Mutations in a nanobody against a Microthrixaceae DUF192 protein

Target, a DUF192 domain-containing protein from a Microthrixaceae bacterium: MAWLTRGGEVLASAEVALSRSERRKGLIGRTSLDGVFILEAKSVHTFGVRFPIDVAFCDSTGVVVRIVSMPRNRVCLPVWSAKTAIEAPQGAFHEWSLSEGDQLEIR

Starting nanobody (VHH): DVQLVESGGGVVQPGGSLRLSCVASGYTFSFLIMGWYRQAPGKEREKVAHITSGGRTNYADSAKGRFTISRDESKNTVYLQMNSLRPEDTAAYYCRAVEAFSMKKYWGQGTLVTVSS

In silico complex, binder last:
């Protein structure tokens, strides 16, 4: 577990996929997510994910470059400028007023 | 670039303890996610533990209760305290660093741990 922060403010607890198996599994089989899930990706899918999510794509420096809403059983278009994807329960990014251009950190 | 140098491996009797150290050289130590992996002969490399820059830890089931990962920002060092060692802990132990968001990965050369009578 880690912390996702913006300007020193803690936004959420974060799980970071640090292995190939963790990236492949993602959120498959889960019924909820208490914080965010972070993985190296330019695209995500929601097949096997049992709840809707929002996704923030970040470049290699942690700047948000795209935010998308993902219904279940979808794949999003690749975000070629992205290096990481942050998956959150639907609505979490709105609660934090997360925007493209925001600088994030993983602590 | 980040470079990692492990030390502290050796031969120890079952039930003994060892502390592994990994010194990171690089400007960005405070943003690295650090971890320990191990590989026994004929087996795949497996995660033992990791620690985030904020100090949050995660352990493999085989390590819980016996091993403790920690980091010292002033020395750019991550440690693995291994207690109650068993023969099945015999392996080469590798330090790994991951840069946040870039997900660039760095590995050390490894340090050998042998648990035998």
């Amino acid at each position: 577990m880690a912390w996702l922060t913006r300007g020193g403010e803690v936004l959420a607890s974060a799980e970071v996929a640090l292995s190939r198996s963790e990236r492949r599994k993602g959120l498959i089989g889960r019924t909820s997510l208490d914080g965010v899930f972070i993985l190296e990706a330019k695209s995500v899918h929601t097949f096997g994910v049992r709840f809707p999510i929002d996704v923030a794509f970040c470049d290699s420096t942690g700047v948000v470059v795209r935010i998308v809403s993902m219904p279940r059983n979808r794949v999003c278009l690749p975000v070629w400028s992205a290096k990481t994807a942050i998956e959150a329960p639907q609505g979490a990014f709105h609660e934090w007023s997360l925007s493209e251009g925001d600088q994030l950190e993983i602590r | 670039d980040v470079q990692l140098v492990e030390s502290g491996g050796g031969v120890v009797q079952p039930g003994g303890s060892l502390r592994l150290s990994c010194v990171a050289s690089g400007y960005t130590f405070s943003f690295l996610i650090m971890g320990w992996y191990r590989q026994a002969p004929g087996k795949e490399r497996e995660k033992v533990a990791h620690i985030t820059s904020g100090g949050r830890t995660n352990y493999a089931d085989s390590a819980k209760g016996r091993f403790t990962i920690s980091r010292d920002e002033s020395k750019n060092t991550v440690y693995l305290q291994m207690n109650s060692l068993r023969p099945e802990d015999t392996a080469a132990y590798y330090c790994r660093a991951v840069e946040a968001f870039s997900m660039k990965k760095y590995w050390g050369q490894g340090t050998l741990v042998t648990v035998s009578s």

Residues are numbered sequentially along each chain, with no antibody numbering scheme. All structures and binding effects were computed, and none was measured.

The site combined strands and loops, including both ends of the target chain. In the starting model, the binder's CDR3 lay against target Glu40, Thr84 and the stretches around Ser60 and Ile106. CDR2 met Met1, Ala2, Trp3 and Arg107, and all three CDRs approached Leu18 or Arg107. Each variant was made from, and compared with, the best design so far, called the parent sequence.

1. With asparagine in place of Ser102, the target was predicted to find the binder an essentially unchanged partner. This CDR3 residue hydrogen-bonded to target Ser60 backbone to backbone, which required no particular side chain. Asparagine kept the bond and added some packing on Ser60, to no evident benefit. Ser102 was retained.

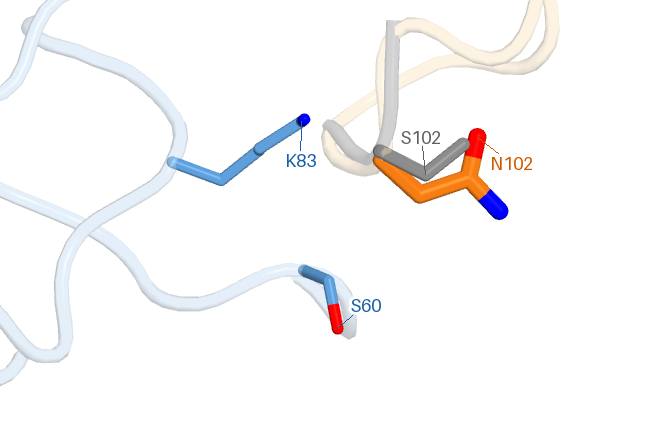
Asparagine in place of binder Ser102, near target Ser60 and Lys83, with the old side chain gray, the new one orange and target residues blue. In every panel, a dashed line is a polar contact in that particular model; only those that persist from model to model count as bonds in the text.

2. Leucine in place of Phe31, threonine in place of Phe101 and glycine in place of Ser102 together seemed to leave predicted affinity lower. The variant could not be placed reliably on the target. In the parent, Phe31 of CDR1 had rested on target Arg107, while Phe101 of CDR3 lay among Cys58, Ser60, Thr61, Gly62, Thr84, Leu104, Glu105 and Ile106. Losing that well-surrounded ring was a plausible cause, though the mutations were not separated.

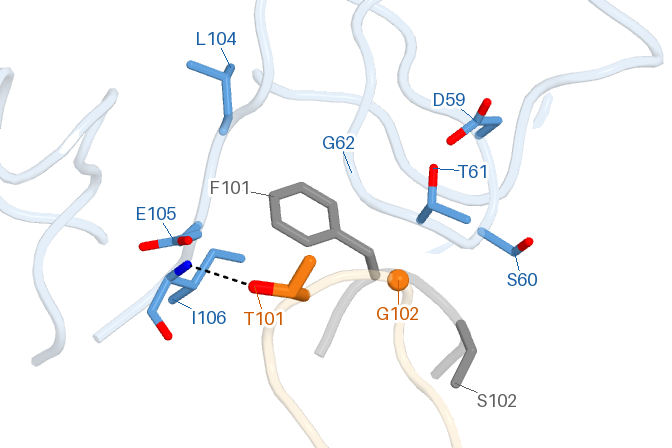
Threonine in place of binder Phe101 and glycine in place of Ser102, with target Asp59 to Gly62 and Leu104 to Ile106.

3. Proline in place of Phe101: predicted binding deteriorated relative to the parent sequence. No dependable binding mode emerged. Proline is much smaller than phenylalanine and restricts the backbone, so it probably left the space between target Cys58, Thr84 and Leu104 unfilled and may have bent CDR3. This single mutation showed that position 101 mattered in its own right.

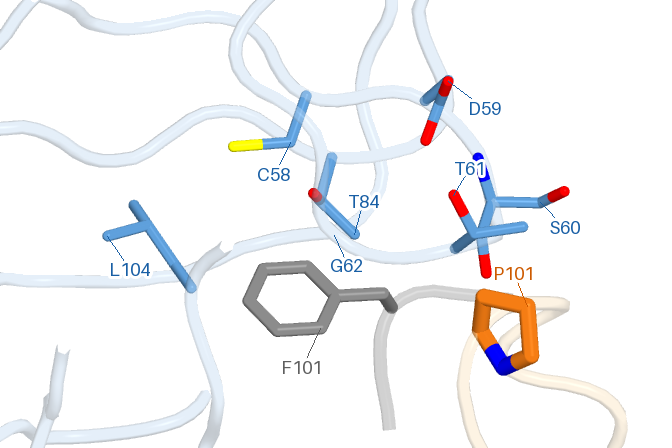
Proline in place of binder Phe101, overlaid on the parent's pose, with target Cys58 to Gly62, Thr84 and Leu104.

4. Arginine in place of Gly54, set against the parent sequence, was computed to bind more weakly. The glycine, in CDR2, had formed a main-chain hydrogen bond with target Arg107, and the variant had no well-defined pose. Glycine permits close approach and unusual backbone angles. A long side chain may have interfered with either, while also bringing positive charge near Arg107.

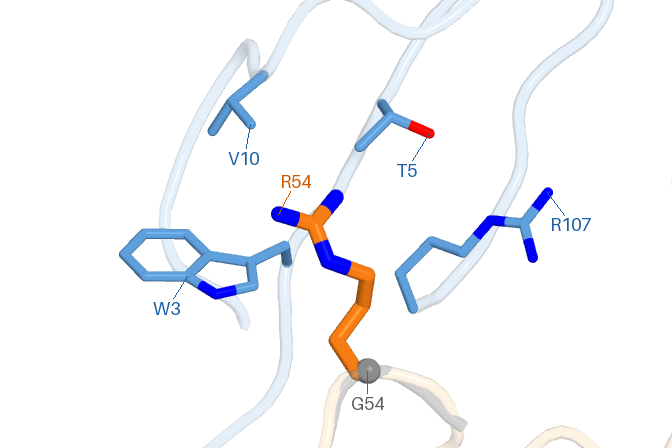
Arginine in place of binder Gly54, overlaid on the parent's pose, with target Trp3, Thr5, Val10 and Arg107.

5. In the variant with serine in place of Thr52, asparagine in place of Gly54 and lysine in place of Ser102, the modelled association was weaker than in the parent. Its position on the target was uncertain. Thr52 had packed on target Ala2 and, like Gly54, bonded to the Arg107 backbone. Serine keeps a hydroxyl, so suspicion fell more on losing the glycine or adding a charge beside target Ser60, but neither was isolated.

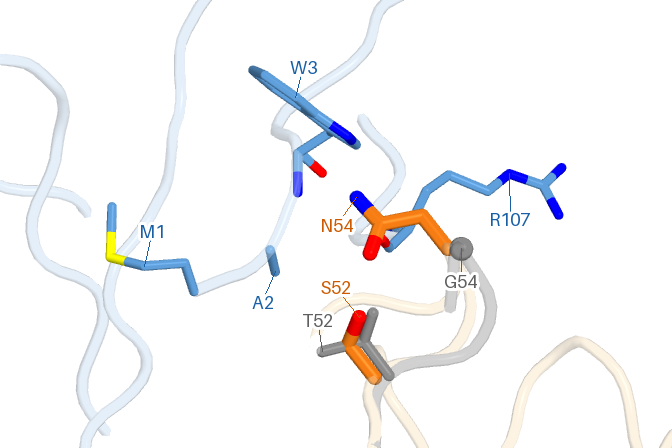
Serine in place of binder Thr52 and asparagine in place of Gly54, overlaid on the parent's pose, with target Met1 to Trp3 and Arg107.

6. Given valine in place of Ile33, proline in place of Ser53 and aspartate in place of Ser102, the binder was expected to be a looser partner. The model offered no trustworthy complex. Ile33 of CDR1 had packed on target Leu18, Ser53 had only grazed Arg107, and Ser102 had bonded to Ser60. Proline could have distorted CDR2, or aspartate could have been poorly accommodated, but the contacts did not identify a cause.

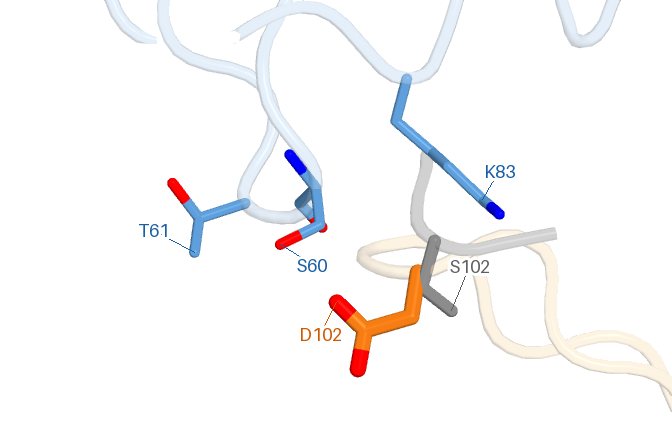
Aspartate in place of binder Ser102, overlaid on the parent's pose, with target Ser60, Thr61 and Lys83.

7. Phenylalanine in place of Met103 appeared to leave predicted affinity higher. The methionine, in CDR3, had packed on target Glu40 and Thr84. The ring kept both contacts and also reached Leu39, while binder Phe101 gained a backbone hydrogen bond to Thr84. A broad, rigid, nonpolar side chain probably fitted these strands better and helped seat the loop. This variant became the parent sequence.

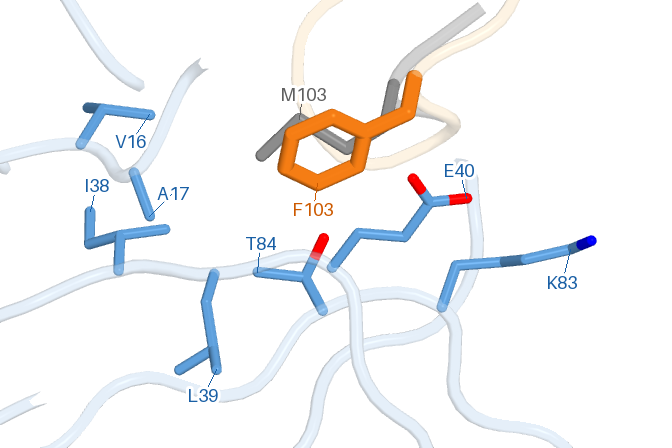
Phenylalanine in place of binder Met103, with target Val16, Ile38, Leu39, Glu40 and Thr84.

8. Tryptophan in place of Ser53: modelled binding fell below that of the parent sequence. The serine, in CDR2, had merely brushed target Ile106 and Arg107. Tryptophan packed on Arg107 and hydrogen-bonded to its backbone, but binder Ser102 lost the packing it had on target Ser60 in this parent. The bulky ring may have gained its contacts at the expense of the fit of CDR3.

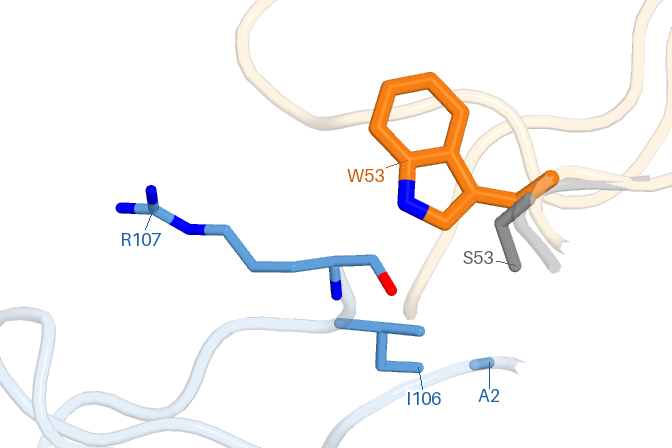
Tryptophan in place of binder Ser53, with target Ala2, Ile106 and Arg107.

9. Valine in place of Phe103, compared with the parent sequence, was predicted to bind far more weakly. No reliable pose remained. Valine is nonpolar but short and branched near the backbone, and it presumably could not reach across target Leu39, Glu40 and Thr84. Since the longer methionine had been tolerated, reach seemed to matter along with hydrophobicity.

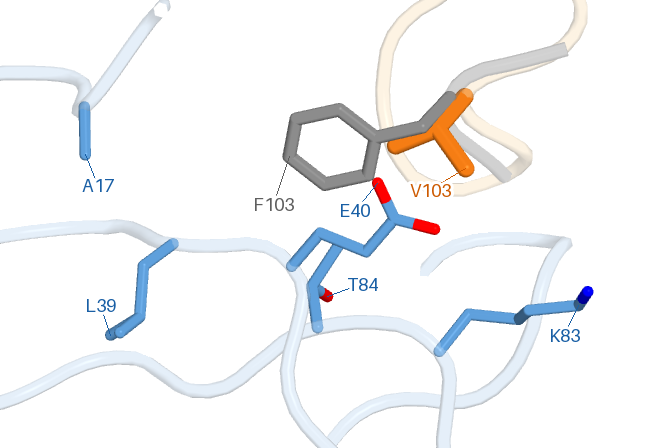
Valine in place of binder Phe103, with target Ala17, Leu39, Glu40, Lys83 and Thr84.

10. In the variant with valine in place of Arg56, aspartate in place of Phe101 and asparagine in place of Phe103, the computed association was far weaker than in the parent. The binder could not be positioned with confidence. Arg56 of CDR2 had hardly reached target Met1 in this parent, whereas both rings had packed closely around Thr84. Small polar replacements would give up that packing and be costly to bury, which made the CDR3 mutations the likelier cause.

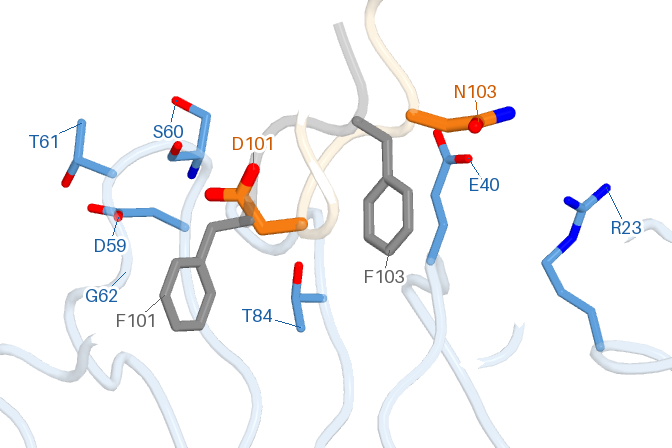
Aspartate in place of binder Phe101 and asparagine in place of Phe103, overlaid on the parent's pose, with target Glu40, Asp59 to Gly62 and Thr84.

11. With valine alone in place of Arg56, the target was predicted to find the binder much the same partner. A marginal contact with target Met1 gave way to no persistent contact, so there had been little to lose in this parent. That supported attributing the previous result to the CDR3 pair. Arg56 was retained.

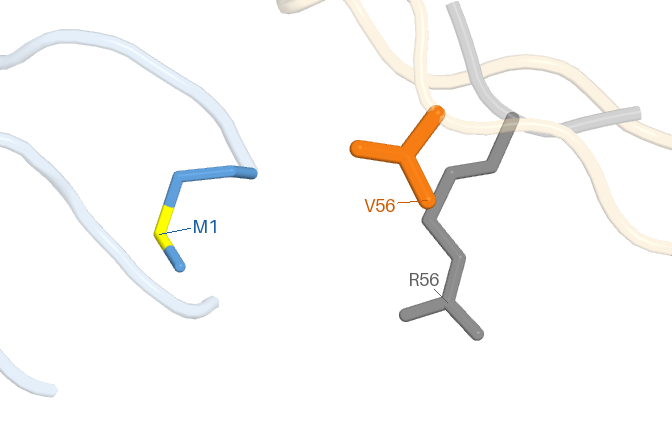
Valine in place of binder Arg56, with target Met1.

12. Isoleucine in place of Gly54, tyrosine in place of Ala100 and serine in place of Phe101 seemed to leave predicted affinity much lower. The complex was poorly defined. Gly54 had no stable contact in this parent, Ala100 had rested on target Ile106, and Phe101 had occupied its usual site. A neighboring tyrosine evidently did not rescue the variant from losing that ring, although any of the mutations could have contributed.

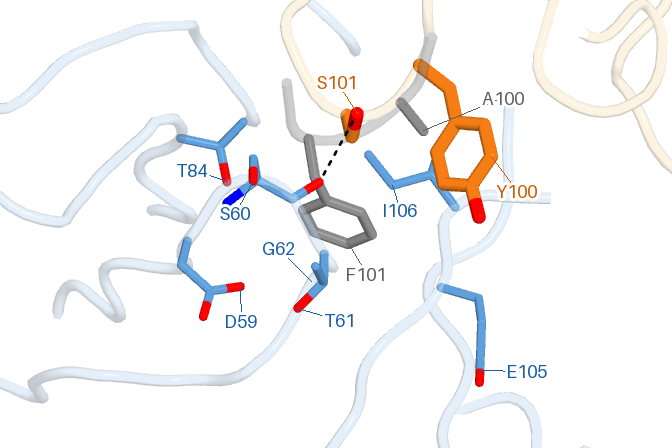
Serine in place of binder Phe101 and tyrosine in place of Ala100, with target Asp59 to Gly62, Thr84, Glu105 and Ile106.

13. Serine in place of each of Ile33, Thr52 and Ala100: predicted binding improved over the parent sequence. Thr52 had lacked a lasting contact in this parent, but Ser52 packed on target Ala2 and hydrogen-bonded to the Arg107 backbone. Binder Arg56 also gained a hydrogen bond to target Ser13. Position 33 held no consistent contact before or after, and Ser100 rested on Ile106 as alanine had. Smaller side chains may have let CDR2 settle closer, but no single mutation could be credited. All three were carried forward.

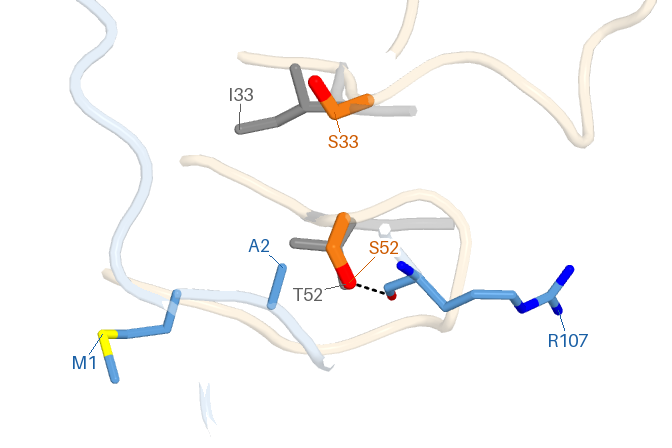
Serine in place of binder Thr52 and Ile33, with the parent overlaid on the variant's pose and target Met1, Ala2 and Arg107 shown.

14. Glutamate in place of Lys105, set against the parent sequence, was computed to bind more strongly. The lysine, in CDR3, had formed a salt bridge with target Glu40, and the glutamate made no sustained contact. Elsewhere, binder Val98 began to pack on target Leu18. Exposed salt bridges often contribute little, and releasing this one may have let the loop shift toward Leu18, though the contacts only partly explained the gain. This variant became the parent sequence.

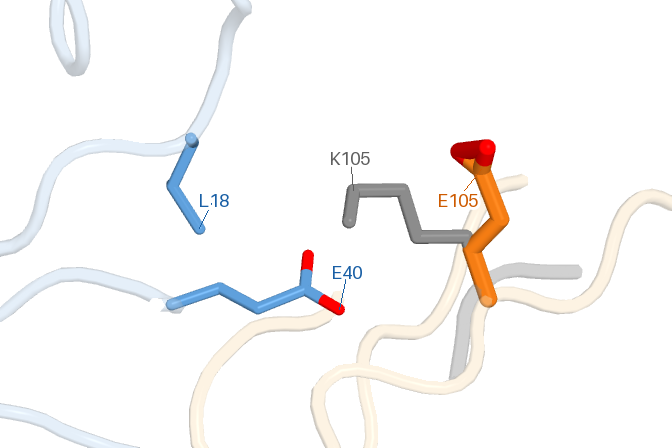
Glutamate in place of binder Lys105, with target Leu18 and Glu40.

15. In the variant with tyrosine in place of Arg56, the modelled association was far weaker than in the parent. No credible pose was found. By now Arg56 packed along target Met1, Ala2 and Trp3 and hydrogen-bonded to Ser13 and the Ala2 backbone. A rigid phenol probably could not reproduce the reach and bonding of arginine. Valine had been tolerated when this position was scarcely engaged, so the value of arginine seemed to depend on how CDR2 was seated.

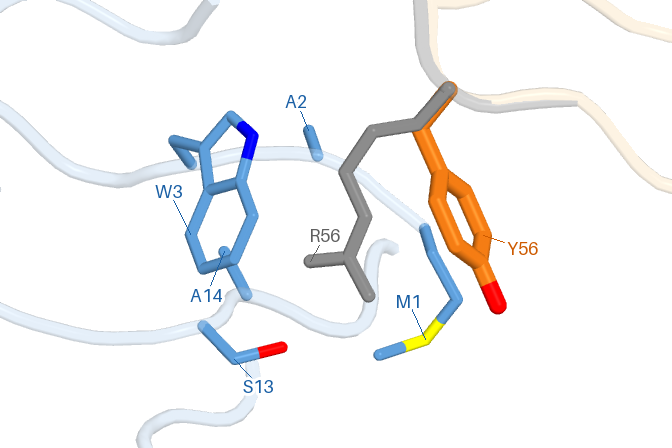
Tyrosine in place of binder Arg56, overlaid on the parent's pose, with target Met1 to Trp3, Ser13 and Ala14.

16. With tyrosine in place of Phe103, the target was predicted to find the binder a far looser partner. The variant had no convincing placement. In this parent the phenylalanine packed on target Val16 as well as Leu39, Glu40 and Thr84. Tyrosine adds only a hydroxyl, which suggested a snug, largely nonpolar site with no room or bonding partner for that group.

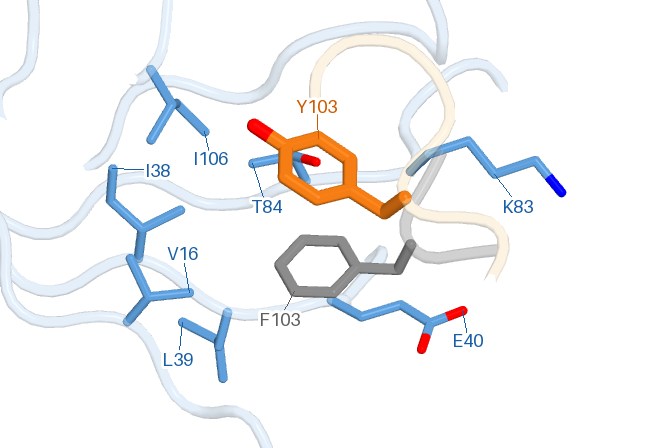
Tyrosine in place of binder Phe103, overlaid on the parent's pose, with target Val16, Ile38 to Glu40 and Thr84.

The best design overall was variant 14, which carried Ser33, Ser52, Ser100, Phe103 and Glu105. It was predicted to bind far better than the starting nanobody, with a confidently modelled interface.

Final sequence: DVQLVESGGGVVQPGGSLRLSCVASGYTFSFLSMGWYRQAPGKEREKVAHISSGGRTNYADSAKGRFTISRDESKNTVYLQMNSLRPEDTAAYYCRAVESFSFKEYWGQGTLVTVSS

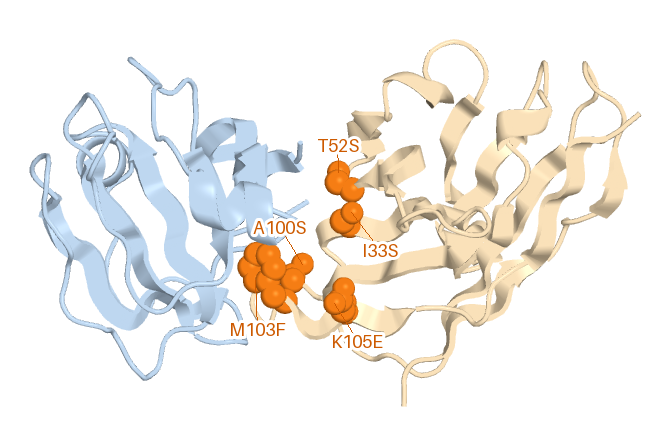
The final complex, with the target pale blue, the binder pale orange and the side chains that differ from the start as orange spheres.

Against this target, the predictions favored a pair of phenylalanines in CDR3. Binder Phe101 filled the site bounded by target Cys58, Ser60 to Gly62, Thr84 and Leu104 to Ile106, and every variant lacking it fared worse. Position 103 called for a large nonpolar side chain against Val16, Leu39, Glu40 and Thr84, with phenylalanine preferred to methionine.

In CDR2, the predictions favored a small hydroxyl residue at 52 and glycine at 54, both bonding to the backbone of target Arg107, and arginine at 56 to reach Ala2 and Ser13. Binder His50 and Val98 packed on target Leu18, while Arg96 bonded to its backbone. Glutamate was preferred to lysine at 105, despite the lost salt bridge. The changes to avoid, by these predictions, were small or polar residues at 101 and 103, even the added hydroxyl of tyrosine at 103, bulky side chains at 53 and 54, and tyrosine at 56 once CDR2 was engaged.